# Fitting a minibinder to an Hpt domain

The target is an Hpt domain-containing protein from an uncultured Eubacterium species, and the sequence shown may be just one domain of it.

Target sequence: MQIKEFYGVIGSDYQKVFARLCSNAIITKFVKAFLQDESYCNFISEYKKGNLEDAFRAVHMFKGLCLNLGFENLSQSSIEITKALRGGKNDVTPQMIEKLTKDYNFVVENIKNIDD

The binder is an 85-residue minibinder.

Starting sequence: MEELEFSEEEEAKLEGMDNRELLEYLMSIAESPDFREKMKEASEEEVERVIRLIAMAAILMGEYDDYDEAEEIVEEEIERRRRRQ

Predicted starting complex, target first:
Amino acid sequence: MQIKEFYGVIGSDYQKVFARLCSNAIITKFVKAFLQDESYCNFISEYKKGNLEDAFRAVHMFKGLCLNLGFENLSQSSIEITKALRGGKNDVTPQMIEKLTKDYNFVVENIKNIDD
Amino acid sequence: MEELEFSEEEEAKLEGMDNRELLEYLMSIAESPDFREKMKEASEEEVERVIRLIAMAAILMGEYDDYDEAEEIVEEEIERRRRRQ
């Protein structure tokens, strides 16, 4: 599928993303490069270890990437976790992790369907 | 040029670039005298948008792990290159 169709499938507004990133080619490259980003996996790993400061830093970066790429549902999931960890607290629930992971996997699986 | 736009020819060139080539291409646009002259008539938001594109490319290349830090460093590098024109 093409990049505009991809945004439709993940329930996101392509026109807002295009206004920000200016180019179908640039958007496609950044979206495909998201597959190489490690911040989601770093968050999961550090959170499971109890390293909450490192987990916060990872999810805060992940949130920034999602917001800039316009992944609206995944952005909201990551915003909730970022808020729950901000300031050294841990208000993260298992349900919040499940939602983040579901939204992440949905985006990643659909990126694989974008035409080269 | 009130906002950054790419022609069909430029889009085709962008498709052929790797991440490092893209980063340098965006930097060359941002530092060019022609771009700066046209941006005098544009908003500060358009300049910030170019900086965000460069910072995002740098983050996706694994150069930085903090978006705000990447933007600050990109802004400084653009100004450094402009001073050497």
């Amino acid at each position: 599928m093409q990049i505009k169709e991809f945004y439709g499938v993940i329930g996101s507004d392509y026109q807002k993303v295009f206004a920000r990133l200016c180019s179908n080619a640039i958007i496609t490259k950044f979206v495909k490069a998201f597959l190489q980003d490690e911040s989601y996996c770093n968050f999961i790993s550090e959170y499971k270890k109890g390293n909450l400061e490192d987990a916060f830093r990872a999810v805060h970066m992940f949130k920034g990437l999602c917001l800039n790429l316009g992944f609206e549902n995944l952005s909201q999931s990551s915003i909730e976790i970022t808020k729950a960890l901000r300031g050294g607290k841990n208000d993260v629930t298992p349900q919040m992790i499940e939602k983040l992971t579901k939204d992440y996997n949905f985006v990643v699986e659909n990126i694989k369907n974008i035409d080269d | 040029m009130e906002e950054l736009e790419f022609s069909e020819e430029e889009e085709a060139k962008l498709e052929g670039m790797d991440n490092r080539e893209l980063l340098e291409y965006l930097m060359s646009i941002a530092e060019s005298p022609d771009f700066r002259e046209k941006m005098k008539e544009a908003s500060e938001e358009e300049v910030e948008r170019v900086i965000r594109l460069i910072a995002m490319a740098a983050i996706l290349m694994g150069e930085y792990d903090d978006y705000d830090e990447a933007e600050e460093i990109v802004e400084e590098e653009i100004e450094r290159r402009r001073r050497r024109q």

The target site is mostly helical. One stretch runs from Ala19 to Phe34, with a short loop at Cys22 and Ser23, and another includes Met61, Gly64, Leu65, Asn68 and Leu69.

All structures and all effects on binding here are computed, not measured. Each trial mutates the binder and is compared with the reference, the best design so far.

## L60F

Binder Leu60, in helix 4, has no contacts we can trust, because the starting design has no reliable placement on the target. What does phenylalanine do here?

Predicted affinity is higher, and this becomes the reference. Phe60 lies against target Phe30, Ala33 and Leu65, where its broad ring probably covers the nonpolar surface better than leucine can.

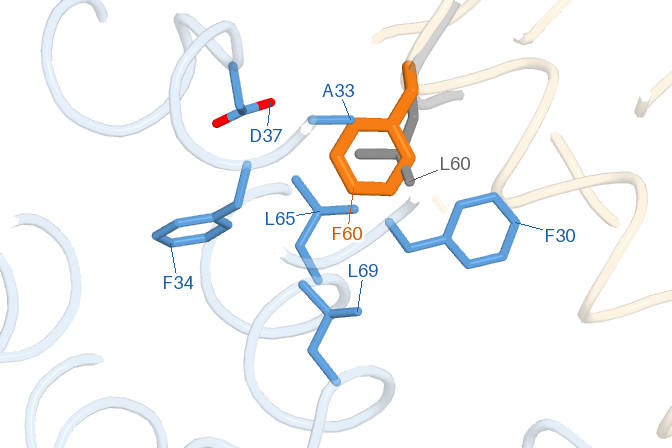
L60F near target Phe30, Ala33 and Leu65, with the old side chain gray, the new one orange and target residues blue. The close-ups each come from a single predicted structure, whose polar contacts are dashed; a bond that most other predictions lack is treated as absent in the text.

## L22H, I59F and F60L

Binder Leu22, in helix 2, rests on target Ile26 and Phe30, Ile59 meets target Met61, and Phe60 covers its nonpolar patch. What if they become histidine, phenylalanine and leucine?

The modelled interface deteriorates sharply, so the reference stands. No dependable pose remains. Undoing L60F is a natural suspect, though either companion could contribute.

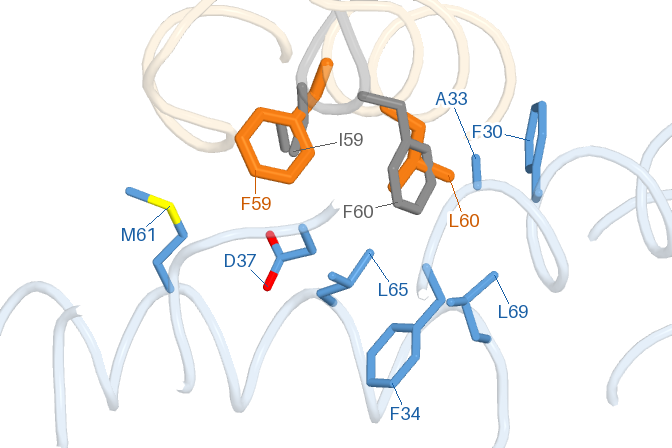
F60L and I59F near target Phe30, Met61 and Leu65.

## L14Y

In helix 1, binder Leu14 touches target Ile26, and its backbone hydrogen-bonds to target Lys29. Is there room for tyrosine?

Apparently not: predicted affinity is much lower, and Leu14 stays. The binder's placement becomes uncertain, perhaps because the long, rigid ring cannot fit beside Ile26.

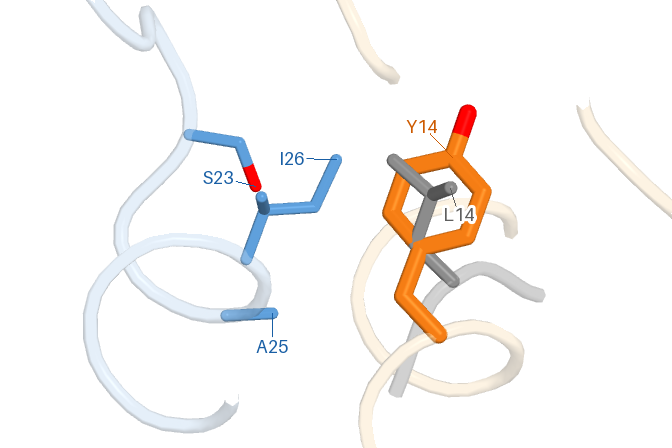
L14Y near target Ser23, Ala25 and Ile26.

## Y67S

Binder Tyr67, in helix 5, both leans on target Asn68 and hydrogen-bonds to it. Can serine, which also has a hydroxyl, stand in?

The mutation is predicted to be harmful and is dropped. The model no longer settles on a pose, and serine may simply offer too little bulk.

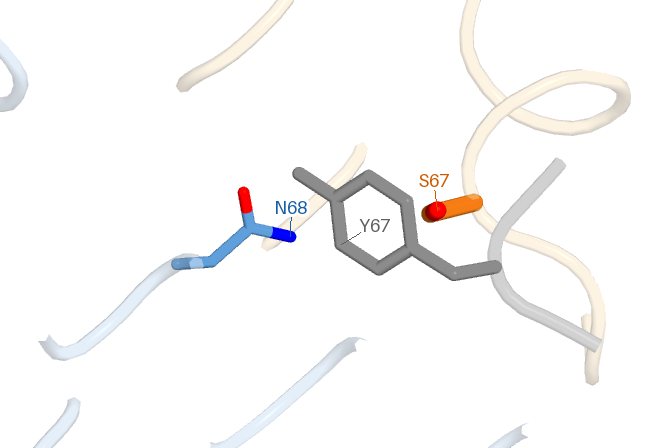
Y67S near target Asn68.

## E15P

Binder Glu15, in helix 1, sits against target Ala25. How does proline fare?

It is expected to reduce affinity greatly, so Glu15 remains. The pose becomes unreliable. Proline lacks an amide hydrogen and restricts the backbone, which could distort this part of the helix.

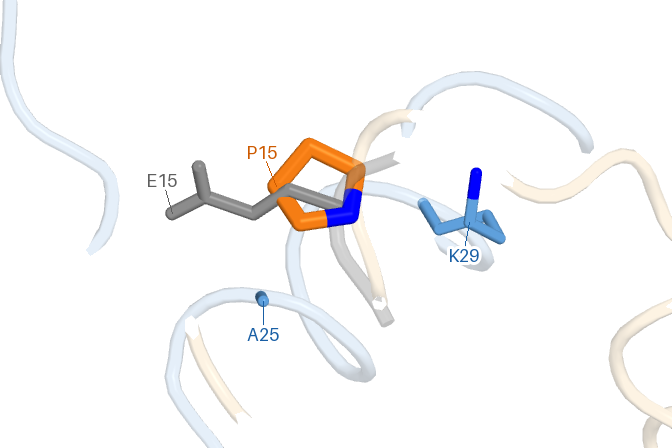
E15P near target Ala25 and Lys29.

## L53F, A57L and F60Y

Along binder helix 4, Leu53 contacts target Leu21 and Ile26, Ala57 contacts Phe30, and Phe60 contacts Phe30, Ala33 and Leu65. What happens when all three grow?

Predicted affinity is far lower, and none is kept. There is no trustworthy complex to inspect. Crowding is plausible, but this trial cannot say which mutation is responsible.

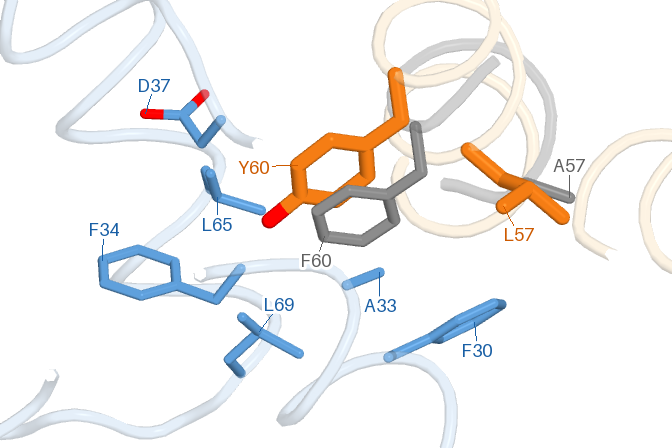
F60Y and A57L near target Phe30, Ala33 and Leu65.

## R49K

Binder Arg49, in helix 4, hydrogen-bonds to the backbone of target Ala19. Does it matter which positive side chain sits here?

It does: the modelled interface improves, giving a new reference. Lys49 keeps the hydrogen bond and also lies against target Cys22. Its slimmer tip may suit this edge of the site better.

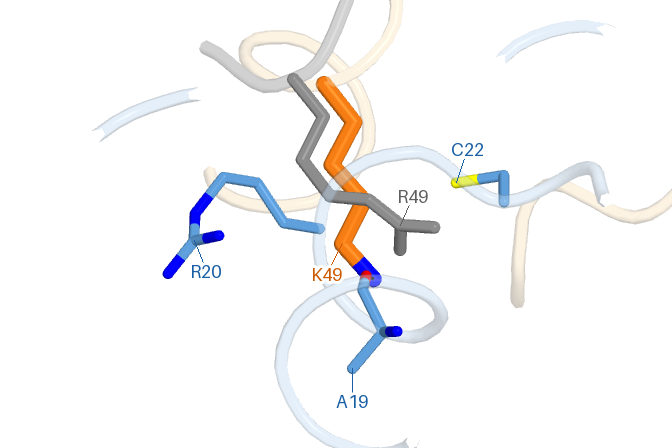
R49K near target Ala19, Arg20 and Cys22.

## D65N

Binder Asp65, in a loop, only grazes target Met61. What comes of removing its charge with asparagine?

The mutation is predicted to be harmless but brings no gain, so the reference is unchanged. Asn65 grazes Met61 too, suggesting that this charge matters little.

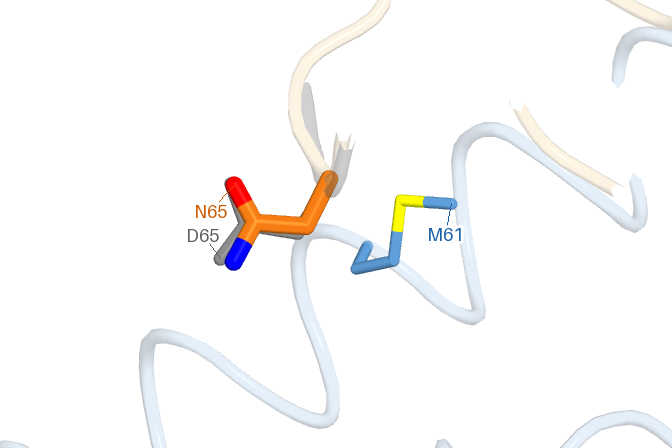
D65N near target Met61.

## R52K

Binder Arg52, in helix 4, lies against target Arg20. How does the same arginine-to-lysine exchange play out here?

Predicted affinity is much lower, and Arg52 is retained. Lys52 finds no lasting contact and binder Lys49 leaves target Cys22, although the backbone of binder Glu15 gains a hydrogen bond to target Lys29. Arginines can stack their flat guanidinium groups despite like charges, which lysine may be unable to mimic.

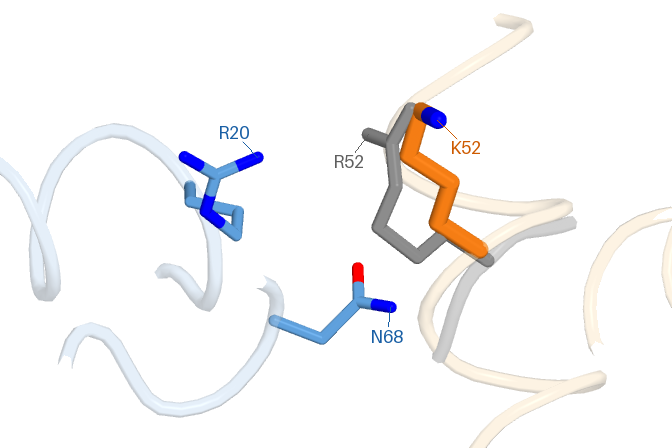
R52K near target Arg20 and Asn68.

## F6R, L14H and E15P

Binder Phe6, in a loop, covers target Cys22, Ser23 and Ile26. Leu14 meets target Ile26 and Lys29, and Glu15 meets Ala25. Can this region take arginine, histidine and proline together?

The combination is predicted to be very harmful and is discarded. No clear pose emerges. E15P was damaging alone, so we learn little about the other two.

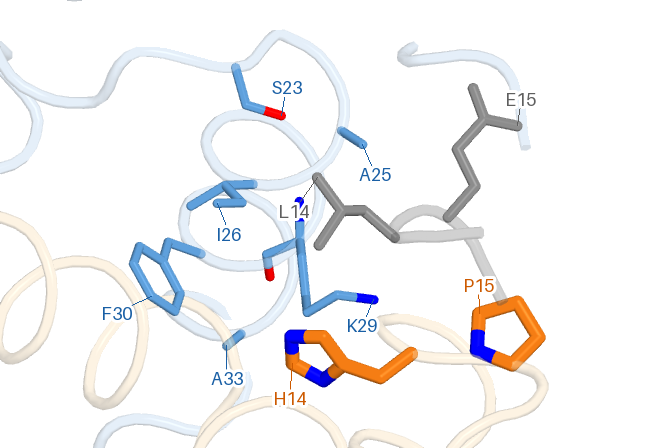
L14H and E15P near target Ala25, Ile26 and Lys29, with the variant laid onto the earlier design's pose.

## F6L

Binder Phe6 spans target Cys22, Ser23 and Ile26. Is another hydrophobic residue, leucine, enough?

No, the modelled interface deteriorates badly, and Phe6 stays. The binder loses its defined position, suggesting that the ring's size and flatness matter as well as its hydrophobicity.

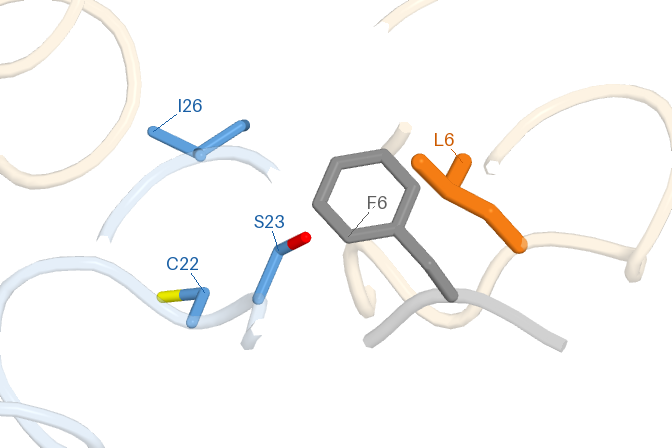
F6L near target Cys22, Ser23 and Ile26.

## F60Y

Binder Phe60 rests on target Phe30, Ala33 and Leu65. What does a single added hydroxyl do?

It is expected to reduce affinity severely, so the reference holds. The pose is again uncertain. The hydroxyl may be crowded or buried without a partner, and with leucine also faring poorly, this position seems to favor a purely nonpolar ring.

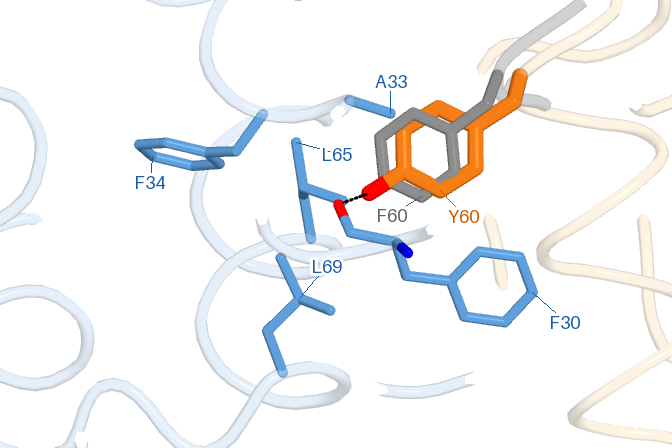
F60Y near target Phe30, Ala33 and Leu65.

## E15K, L22T and A57S

Binder Glu15 touches target Ala25, Leu22 touches Ile26 and Phe30, and Ala57 touches Phe30. What follows from a charge reversal and two small polar residues?

Predicted affinity is lower, and the set is dropped. Lys15 only brushes target Ala25, Lys29 and Asp116, Thr22 contacts Lys29 instead of Ile26 and Phe30, and Ser57 stays on Phe30. Lost hydrophobic packing is a likely contributor, though no mutation is isolated.

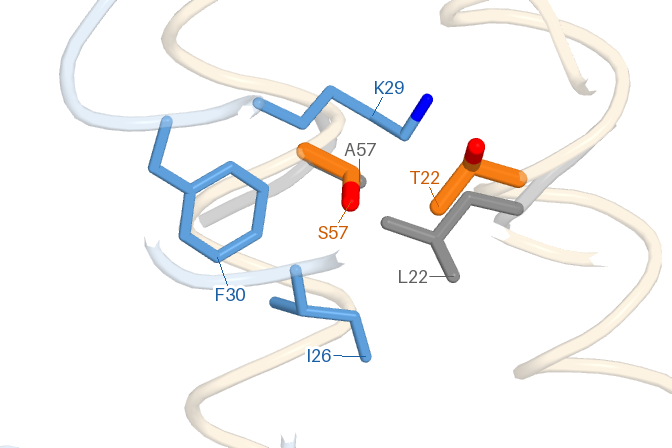
L22T and A57S near target Ile26, Lys29 and Phe30.

## E11S, L22V and M56N

Binder Glu11, in helix 1, hydrogen-bonds to target Ser23 and the Ala25 backbone. Leu22 meets target Ile26 and Phe30, while Met56, in helix 4, reaches Phe30, Asn68 and Leu69. Can all three be shortened?

The modelled interface deteriorates greatly, and the reference is kept. No credible pose survives. The shorter side chains may fall short of their partners, but the blame cannot be divided.

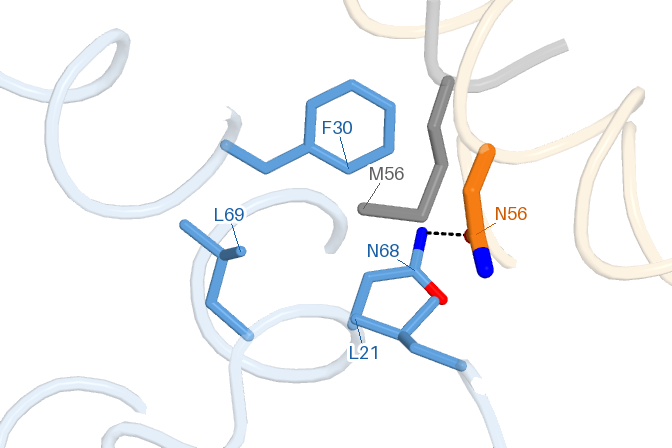
M56N near target Phe30, Asn68 and Leu69.

## Y67L

In the current reference, binder Tyr67 lies across target Met61, Gly64, Leu65 and Asn68. What about leucine?

The mutation is predicted to be helpful and joins the reference. Yet Leu67 only skims Met61, Gly64 and Asn68, while binder Lys49 and Arg52 lose their packing against target Cys22 and Arg20. These contacts do not explain the gain. Leucine may keep bulk that serine lacks while fitting more easily than tyrosine.

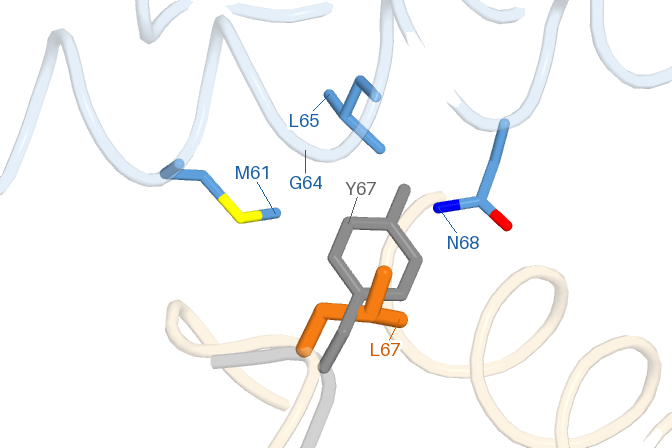
Y67L near target Met61, Gly64, Leu65 and Asn68.

## N19L, D65N and R84A

Binder Asn19, in helix 2, lightly touches target Lys29, Phe30 and Ala33. Asp65 grazes target Met61, and Arg84, in helix 5, has no persistent contact. What do leucine, asparagine and alanine bring?

Together they are expected to enhance affinity, and all three enter the reference. Leu19 settles against target Phe30, and binder Phe60 now also reaches target Phe34. Asn65 still grazes Met61, and Ala84 makes no lasting contact. Extra nonpolar packing from N19L is a plausible cause, but it is not tested alone.

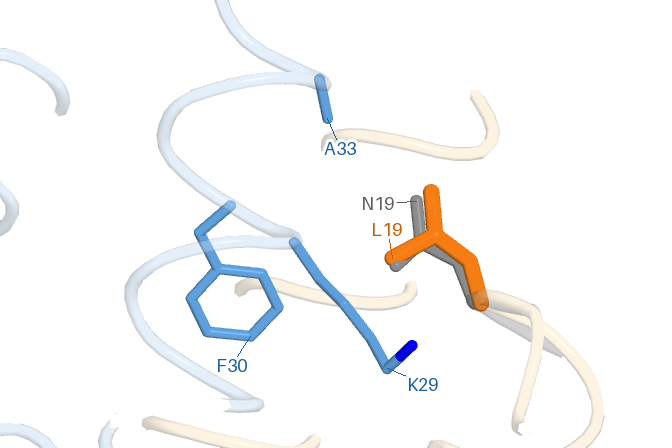
N19L near target Lys29, Phe30 and Ala33.

## L14I

Binder Leu14 still contacts target Ile26, with its backbone bonded to Lys29. How does its isomer compare?

Predicted affinity is about the same, so Leu14 stays. Ile14 keeps both interactions and adds contact with target Ala25. The position seems to accept a compact aliphatic side chain where it does not accept tyrosine.

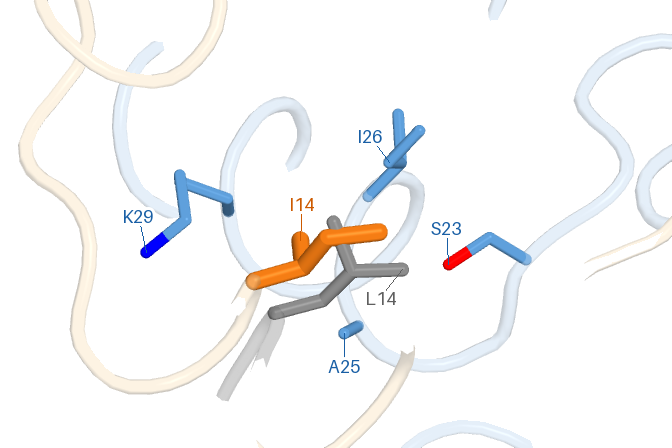
L14I near target Ala25, Ile26 and Lys29.

## K49E

Binder Lys49 hydrogen-bonds to the backbone of target Ala19. What if its charge is reversed?

This is expected to reduce affinity, and Lys49 is retained. Glu49 touches target Cys22 but loses the hydrogen bond. The likely reason is that lysine and arginine can donate to a backbone carbonyl, whereas charged glutamate cannot.

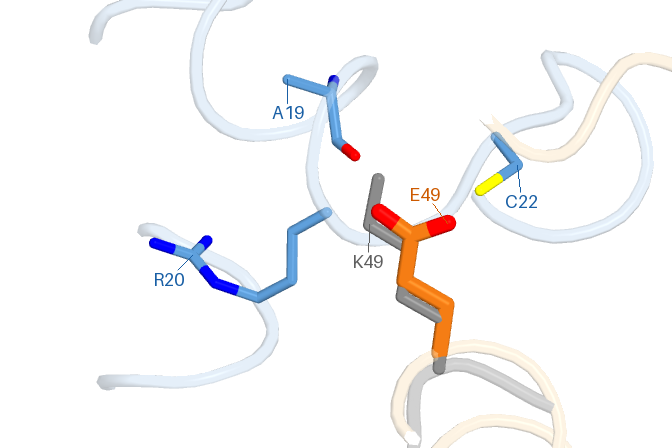
K49E near target Ala19, Arg20 and Cys22.

## E9A

Binder Glu9, in helix 1, has no regular partner on the target. Does trimming it to alanine matter?

The modelled interface is essentially unchanged, as is the reference. Ala9 has no regular partner either, consistent with a position outside the interface.

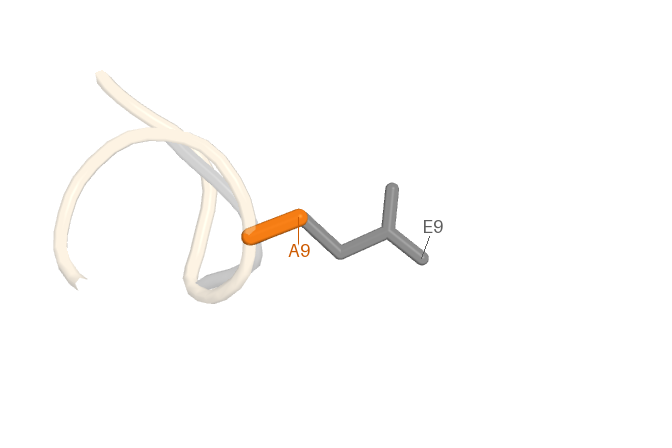
E9A, with no target residue close enough to be drawn.

## What the target wants

The best design carries N19L, R49K, L60F, D65N, Y67L and R84A. Its predicted affinity is far higher than that of the start, and its interface is modelled with confidence.

Final sequence: MEELEFSEEEEAKLEGMDLRELLEYLMSIAESPDFREKMKEASEEEVEKVIRLIAMAAIFMGEYNDLDEAEEIVEEEIERRRRAQ

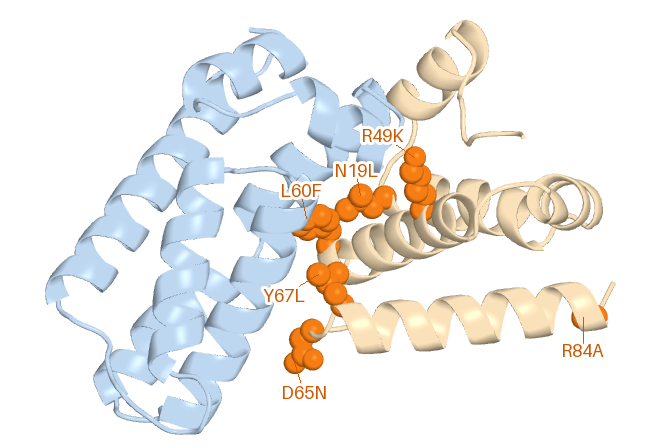
The whole final complex, with the target pale blue, the binder pale orange and side chains that differ from the start as orange spheres.

The predictions favor close nonpolar packing around target Phe30 and Ile26. Binder Phe60 covers Phe30, Ala33, Phe34 and Leu65, with Leu19, Leu22, Met56 and Ala57 also gathered on Phe30. Binder Phe6, Leu14, Leu22 and Leu53 surround Ile26, while Leu4 meets target Cys22 and Ile59 meets target Met61. Binder positions 6 and 60 do best with phenylalanine, 14 with leucine or isoleucine, and 67 with leucine.

Hydrogen bonds border this core. Binder Glu11 engages target Ser23 and the Ala25 backbone, and the backbones of binder residues 14, 15 and 17 engage target Lys29. Position 49 favors a donor, best of all lysine, for the target's Ala19 backbone. Position 52 favors arginine over lysine, although its contact with target Arg20 does not persist.

On the binder, the predictions argue against leucine at 6 or 60, tyrosine at 14 or 60, proline at 15, glutamate at 49 and serine at 67. They also discourage enlarging or shortening several core side chains at once, while the peripheral positions 9 and 65 tolerate losing their charge.